# Designing a minibinder against the nucleotide-pocket face of a LOG-type phosphoribohydrolase

The site asks a small protein to do two jobs at once. Part of it is greasy: Phe66 and Phe67 on a helix, with Met45, Pro70, Val72, Leu73 and Met86 nearby. Around that patch lie glycine-rich loops, which offer backbone more than side chain, and charged residues of both signs, among them Glu84, Arg87, Arg89 and Asp111. A binder needs enough hydrophobic surface to cover the phenylalanines, and well-placed polar groups where the patch gives way to loops and charge.

The target is cytokinin riboside 5'-monophosphate phosphoribohydrolase from Bacillota, and the chain used here may be one domain of it. Enzymes of this family release active cytokinins from their nucleotide precursors.

Target sequence: MNICVYGASSALLKNIYYEKTEELGRAIGKRGHGLVFGGGATGMMGAAARGVAAENGYILGIAPRFFDQPGVLYEKCTEFIFTENMRERKKLLEEKSDATIVAPGGIGTYDEFFEIFTLKSLKRIDRPIVLYNIDGYYDKMKALLEYTAEEKFMDFSVLDLVVFLDEPTAVLDYLENYKK

The binder is a 65-residue minibinder. Its first helix lies across Phe66, Gln69 and Met86, and its third helix and C-terminal tail reach the loops around Ser9, Gly40 and Thr109.

Starting sequence: SNDTPEEAKIRPMYIRMLGTYLDYARREGETVMLAFLEDIEEKFKTATVAEMKVLLDRFHNRWLV

Predicted structure:
Amino acid sequence: MNICVYGASSALLKNIYYEKTEELGRAIGKRGHGLVFGGGATGMMGAAARGVAAENGYILGIAPRFFDQPGVLYEKCTEFIFTENMRERKKLLEEKSDATIVAPGGIGTYDEFFEIFTLKSLKRIDRPIVLYNIDGYYDKMKALLEYTAEEKFMDFSVLDLVVFLDEPTAVLDYLENYKK
Amino acid sequence: SNDTPEEAKIRPMYIRMLGTYLDYARREGETVMLAFLEDIEEKFKTATVAEMKVLLDRFHNRWLV
């Protein structure tokens, strides 16, 4: 399957985030899946891509042409699609993938997460969505979503649309066993 | 400026990179992105090469995910 990974581009985070994301990337490649990602060379994106590349896996990078700058985009993708704008990039990341993994990140990563989460809640898309909860990073996000449902801003059933997992084996077993 | 020889090569590259990002944001009418980049542009006027990298990395971390 083609697995989309979102995550931070920052290189200044604790090593555990990079190590566990690279481990996930190796597991993706080792199981014969492909990576679809935003093309960034650093951070969680770079870690996932390096992991898949270490297992000679398929890597599709998708980024707008204005990001084609020295040192910005990962250079060892199997295939790269350049888009005209961010809207087209977001659309292609969704269209070219069968599953979504949200690695640790900030507001940009949350923007992508909440879009795919919303699309699933509207039944516009049906795919597994995993928050990759390295070192408990997403524990507070989980609590926020639960509280949101407790306060009746959304149905409790919305919480069933995403899962929080912290081990690559568990993540990939979930994706592979997902029933549409 | 107290740029090393390596930093002196990199500084124009960062300036061109920011210019490309500004042109994109203006052309597409990306108002939030443009506001973010205009703040970076003002800070570039007094930034070291290391500070320019940090500012560009913040932009990448917001939009390249």

Everything said here about structure or binding comes from computation; none of it has been measured. In what follows, the parent is the best design so far, and it is replaced only when a new design is predicted to improve on it.

Design 1 carries M17V, on the first helix. Predicted affinity stays about the same, so the starting design remains the parent. In the parent, the binder's Met17 lies against Gln69 and Val72 of the target. Val17 still touches Gln69 but no longer reaches Val72, as expected of a shorter side chain. Elsewhere, the binder's Arg27 gains a hydrogen bond to the backbone of Glu84, and its Arg62 forms a salt bridge with Asp111. These polar gains may offset the lost hydrophobic contact.

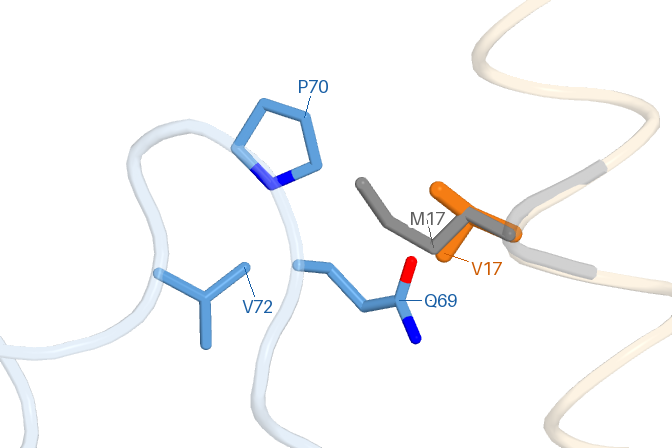
Close-up of M17V, with the old side chain in gray, the new one in orange and target residues Gln69, Pro70 and Val72 in blue. These views use one predicted model apiece and draw its polar contacts as dashes; the text follows the consensus of the predictions, so the two can differ.

Design 2 tests Y24V, further along the same helix. Here predicted affinity decreases, and the parent is kept. Tyr24 rests on Phe66, Asn85 and Met86, and its side chain hydrogen-bonds to the backbone of Met86. Val24 keeps only the contact with Phe66. The binder's Thr20 and Phe59 also lose their hold on Phe66, while Asn61 picks up a contact with Ala8. The likely reason is that valine has neither the aromatic ring nor the hydroxyl of tyrosine, so it can replace neither the broad contact nor the hydrogen bond.

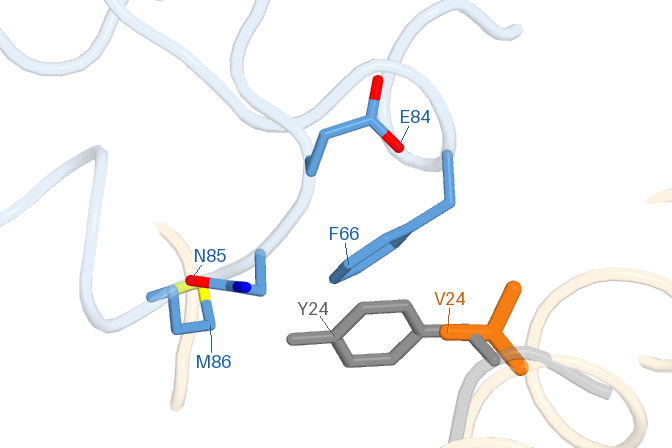
Close-up of Y24V beside target residues Phe66, Glu84, Asn85 and Met86.

Design 3 makes the mutation T20I, one helical turn before Tyr24. There is no real change in predicted affinity, and the parent stands. Both Thr20 and Ile20 sit against the target's Phe66, and Arg27 again gains its hydrogen bond to the backbone of Glu84. Isoleucine is the greasier residue, but threonine already offers a methyl group to the ring, which may be why the exchange matters so little.

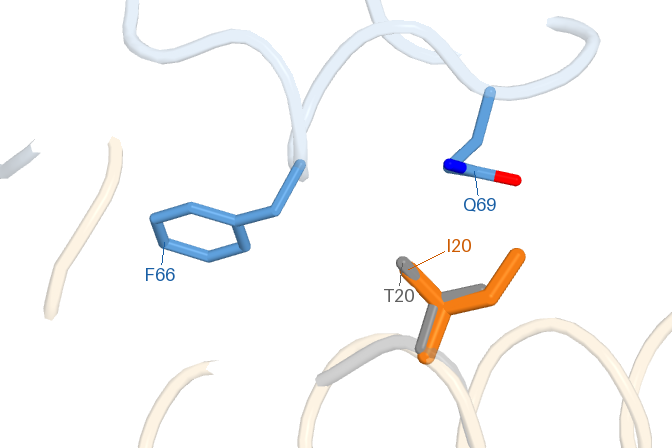
Close-up of T20I beside target residues Phe66 and Gln69.

Design 4 turns to the third helix with R62D, which reverses a charge. Predicted affinity is again essentially level with the parent, which is retained. Arg62 touches Ile107 of the target, and so does Asp62. The binder's Val65 gains a contact with Glu112. Since the parent's arginine meets an uncharged residue here, its positive charge is probably doing little for binding.

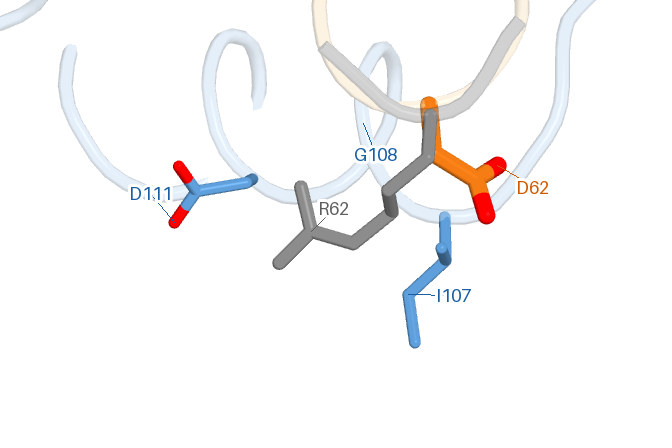
Close-up of R62D beside target residues Ile107, Gly108 and Asp111.

Design 5 contains V54I, also on the third helix but turned away from the target. Predicted affinity increases, and this design becomes the new parent. Neither Val54 nor Ile54 has a steady contact with the target, so the contacts at this position do not explain the result. Arg27 does gain the hydrogen bond to the backbone of Glu84, but the same bond appeared with M17V and T20I without a predicted benefit. An indirect effect, such as the larger isoleucine filling space within the binder, is possible but unproven.

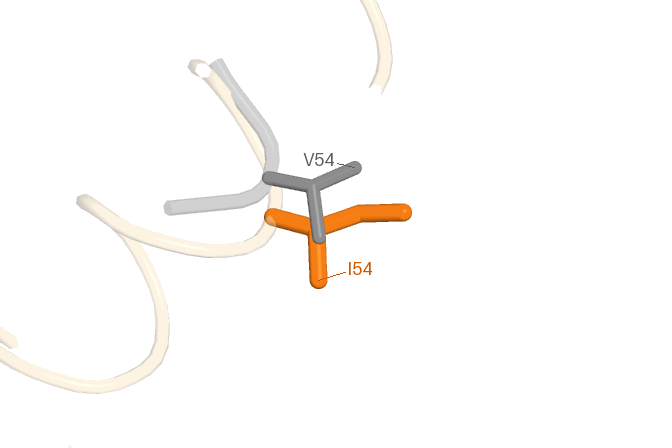
Close-up of V54I, where no target residue is close enough to be drawn.

Design 6 combines R27G on the first helix, M33F on the second and L64M in the C-terminal tail. Predicted affinity decreases sharply, and the V54I design remains the parent. Gly27 has no side chain with which to hydrogen-bond to the backbone of Glu84. Phe33 settles on the target's Phe66, which Met33 only grazed, and Met64 keeps all of Leu64's neighbors (Gly40, Met45, Phe67 and Leu73) while adding Val72. Yet Tyr24 loses Met86, Glu28 loses Asn85 and Phe59 loses Phe66. Glycine also makes helices more flexible, which could loosen this face of the binder, but the design does not separate its effect from the other mutations.

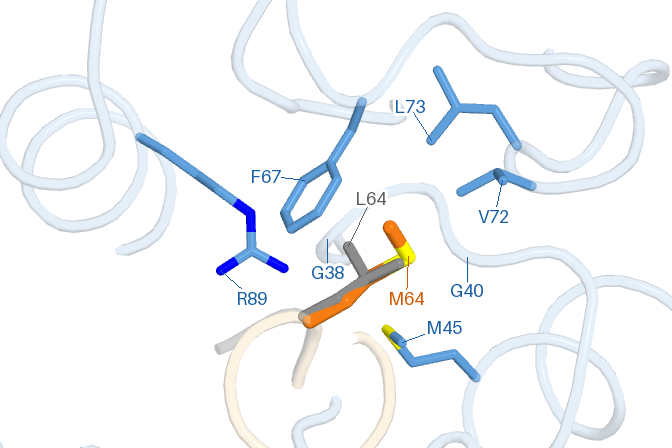
Close-up of L64M beside target residues Gly38, Gly40, Met45, Phe67, Val72, Leu73 and Arg89.

Design 7 brings together E7D on the first helix, V32A on the second and V65N at the C-terminus. The combination increases predicted affinity and becomes the new parent. Positions 7 and 32 have no steady target contact before or after. At position 65, valine lies against Gly108 and Thr109, and its backbone hydrogen-bonds to Arg89. Asn65 gives up that backbone bond but stays against Gly108 and Thr109, and its side chain hydrogen-bonds to both the backbone and the side chain of Thr109. Leu64 loses its contact with Leu73. A polar side chain plausibly suits the polar Thr109 better than valine does, though the three mutations were not tested apart.

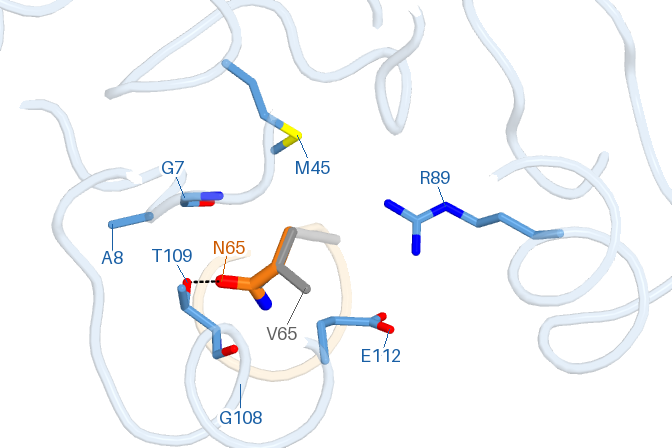
Close-up of V65N beside target residues Gly7, Ala8, Met45, Arg89, Gly108, Thr109 and Glu112.

Design 8 introduces T20K and Y21L on the first helix and W63L on the third. Predicted affinity falls a long way, and the parent is unchanged. In the parent, Thr20 covers Phe66, Tyr21 spans Phe66, Phe67 and Gln69, and Trp63 lies on Met86. The model does not place the three new side chains reliably, so their contacts cannot be compared. A plausible reading is that the greasy surface is poorly served by a charged lysine and by the loss of two aromatic rings, with the share of each unknown.

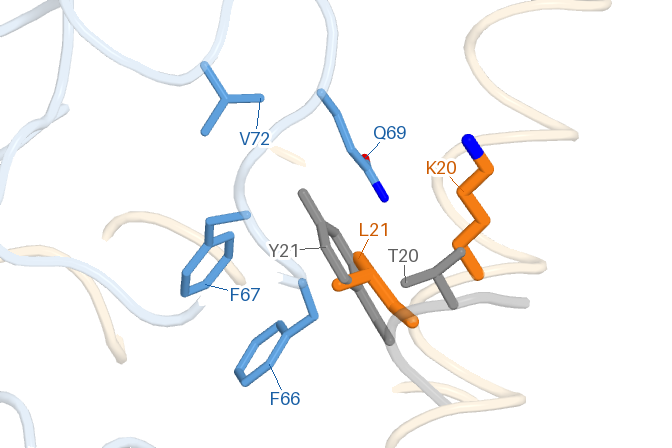
Close-up of Y21L and T20K beside target residues Phe66, Phe67, Gln69 and Val72.

Design 9 has the single mutation E28Y, near the end of the first helix. Its predicted affinity decreases, so it is not carried forward. Glu28 lies against Asn85 and forms a salt bridge with Arg87 of the target. Tyr28 keeps Asn85 and hydrogen-bonds to Glu84, but the salt bridge is gone, as is Arg27's hydrogen bond to the backbone of Glu84. The backbone of Leu64 gains a hydrogen bond to Arg89. Losing the negative charge that faces Arg87 is the simplest explanation.

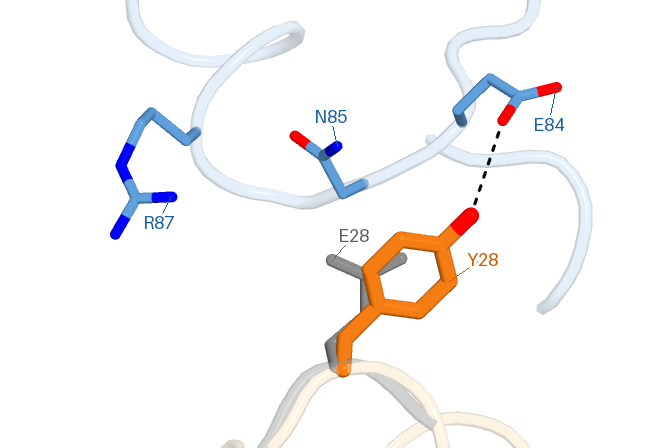
Close-up of E28Y beside target residues Glu84, Asn85 and Arg87.

Design 10 joins D7E, L64F and N65V, the first and last of which restore starting residues. Predicted affinity decreases, and the parent stays in place. Phe64 touches much more of the target than Leu64 does: it keeps Gly40, Met45 and Phe67, and adds Gly38, Gly39, Ala63, Val72, Leu73 and Arg89, along with a backbone hydrogen bond to Ser9. Val65 regains the backbone bond to Arg89 but loses the side-chain hydrogen bonds to Thr109, and His60 drops its contact with Val72. The lost polar bonding at position 65 may outweigh the added hydrophobic contact, but the mutations came together and the cause stays open.

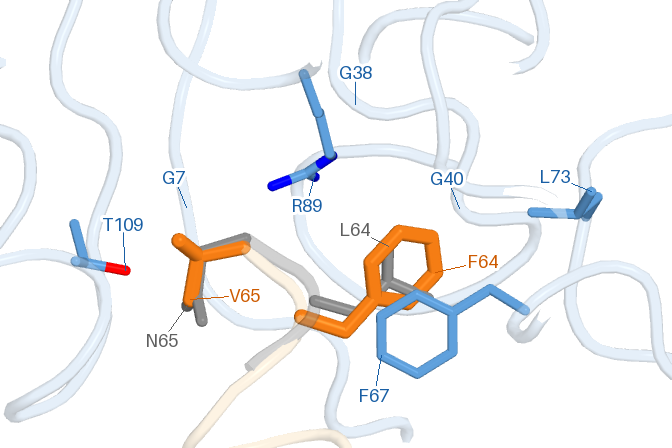
Close-up of L64F and N65V beside target residues Gly7, Gly38, Gly40, Phe67, Leu73, Arg89 and Thr109.

Design 11 changes Y21K and R27Y on the first helix and F59I on the third. The result is a large decrease in predicted affinity, and the parent holds. Tyr21 and Phe59 both cover Phe66 and Phe67 in the parent, while Arg27 hydrogen-bonds to the backbone of Glu84. None of the replacements has a dependable modelled position. Removing two aromatic side chains from a phenylalanine-rich surface, one of them in favor of a charge, probably contributes, though no single mutation can be blamed.

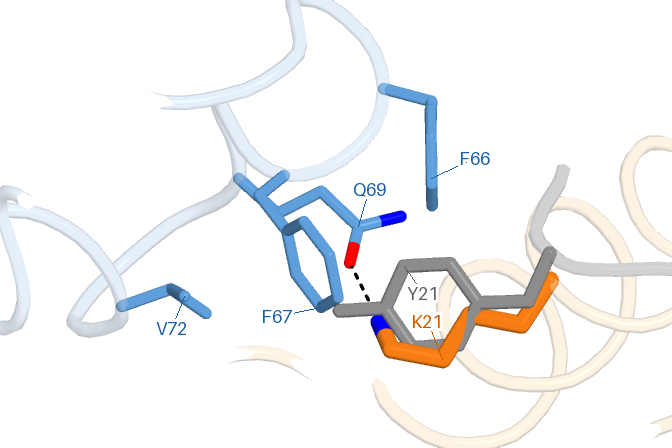
Close-up of Y21K beside target residues Phe66, Phe67, Gln69 and Val72.

Design 12 carries H60F alone, on the third helix. Predicted affinity drops steeply, and the parent is kept. The local contacts look the same: both His60 and Phe60 lie against Phe67 and Val72, and both make a backbone hydrogen bond to Ser9. The only recorded loss is the contact between the binder's Phe59 and Phe66. That seems too little to account for so large a drop, although phenylalanine does lack histidine's polar ring nitrogens.

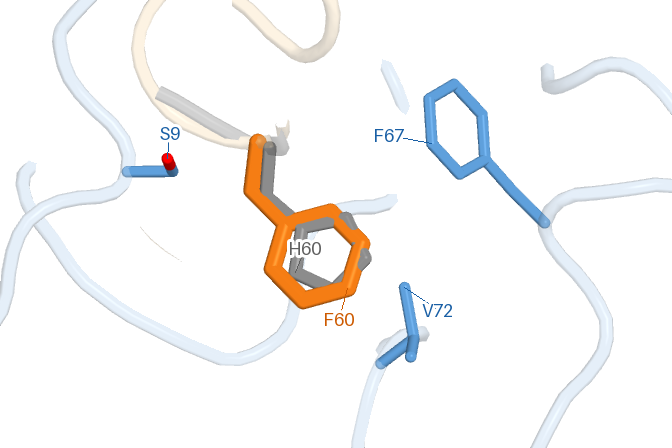
Close-up of H60F beside target residues Ser9, Phe67 and Val72.

Design 13 groups Y21M, R27K and E28H on the first helix. Predicted affinity again decreases greatly, leaving the parent as it was. Met21 holds on to Phe66 but loses Phe67 and Gln69. Lys27 has no steady contact in place of arginine's hydrogen bond to the backbone of Glu84. His28 only brushes Glu84 and Asn85, and the salt bridge to Arg87 disappears. The combined loss of aromatic and polar contacts fits the outcome, but the contribution of each mutation cannot be separated.

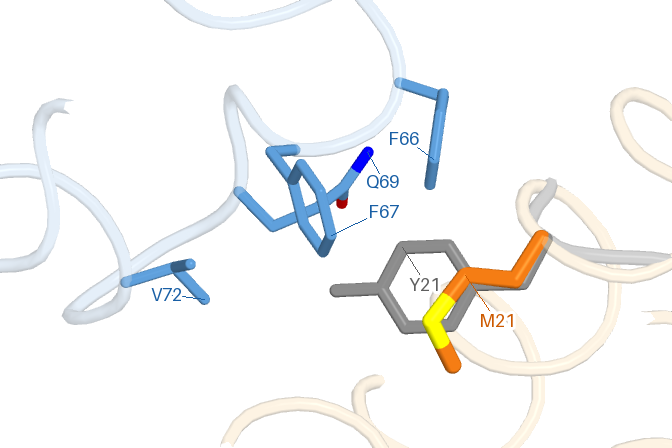
Close-up of Y21M beside target residues Phe66, Phe67, Gln69 and Val72.

Design 14 makes L64I, a change of shape rather than polarity, in the C-terminal tail. Predicted affinity decreases, and the parent remains. Leu64 touches Gly40, Met45 and Phe67. Ile64 keeps Met45 and Phe67 and gains a backbone hydrogen bond to Arg89, but it leaves Gly40, and the neighboring Asn65 no longer lies against Thr109. Isoleucine branches closer to the backbone, which may fit this part of the site less well.

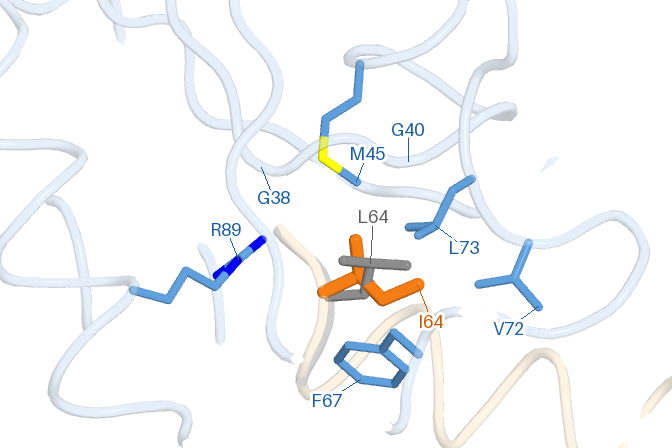
Close-up of L64I beside target residues Gly38, Gly40, Met45, Phe67, Val72, Leu73 and Arg89.

Design 15 applies E28K, reversing the charge near the end of the first helix. A decrease in predicted affinity follows, and the parent is retained. The contact with Asn85 and the salt bridge with Arg87 both vanish, and Lys28 only skims Glu84. Tyr24 loses Met86 and Arg27 loses its hydrogen bond to Glu84's backbone, while Met33 gains Phe66 and Leu64 gains Leu73. A positive lysine near the target's positive Arg87 is likely to be unfavorable.

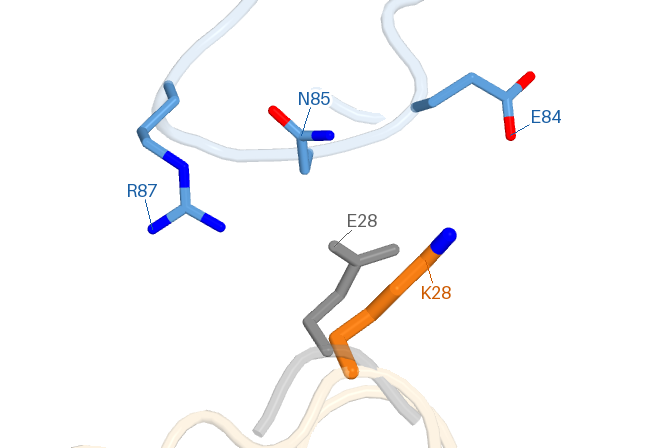
Close-up of E28K beside target residues Glu84, Asn85 and Arg87.

Design 16 tests Y21F, which removes a single hydroxyl group. Predicted affinity decreases, and the parent is not replaced. Phe21 lies against Phe66, Phe67 and Gln69, just as Tyr21 does, so the contacts do not explain the result. The hydroxyl is the only chemical difference, which suggests that it matters, but no hydrogen bond from it to the target is seen in the model.

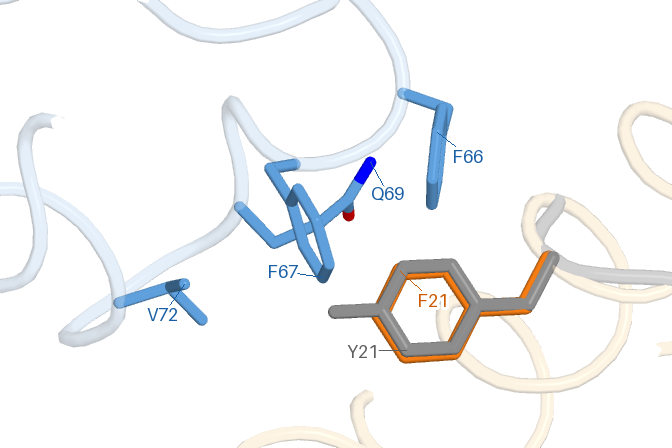
Close-up of Y21F beside target residues Phe66, Phe67, Gln69 and Val72.

The best design overall is the parent established by design 7. It differs from the start by E7D, V32A, V54I and V65N, and its predicted affinity is far higher than that of the starting design.

Final sequence: SNDTPEDAKIRPMYIRMLGTYLDYARREGETAMLAFLEDIEEKFKTATVAEMKILLDRFHNRWLN

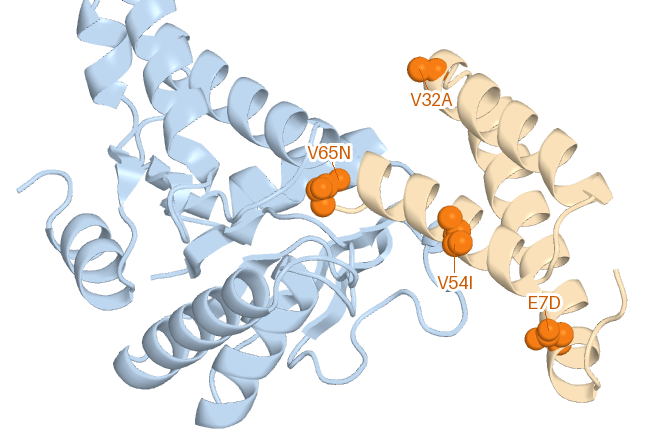
The whole final complex, with the target in pale blue, the binder in pale orange and the side chains that differ from the start as orange spheres.

What this target wants, as far as the predictions go, is an aromatic first helix with polar groups at its end. Tyr21 and Tyr24 cover the surface around Phe66, and the predictions favor keeping both as tyrosine: phenylalanine at 21 and valine at 24 each lowered predicted affinity on their own. Leucine, lysine and methionine at 21 appeared only in combinations that fared much worse. Phe59 and Trp63 add aromatic cover from the third helix, but their replacements were likewise tested only in combinations.

Where the helix meets charge, position 28 favors glutamate, which can pair with Arg87; tyrosine and lysine were each predicted to be worse. Arg27 is best kept for its bond to the backbone of Glu84, with the caution that it was never changed alone. On the third helix, His60 should stay, since phenylalanine was strongly disfavored for reasons the contacts leave unclear.

In the tail, leucine is the favored residue at 64. Isoleucine alone was worse, and the extra contacts of methionine and phenylalanine did not rescue the combinations that held them. At 65, asparagine is the better guess because it can hydrogen-bond to Thr109, although it was always changed together with other positions. Positions 17, 20 and 62 tolerate some exchange, as valine, isoleucine and aspartate showed there, but lysine at 20 remains doubtful. Finally, V54I suggests that residues away from the interface deserve attention too. The main things to avoid are trading aromatic cover for small or charged side chains, placing positive charge near Arg87, and assuming that more contact means stronger predicted binding.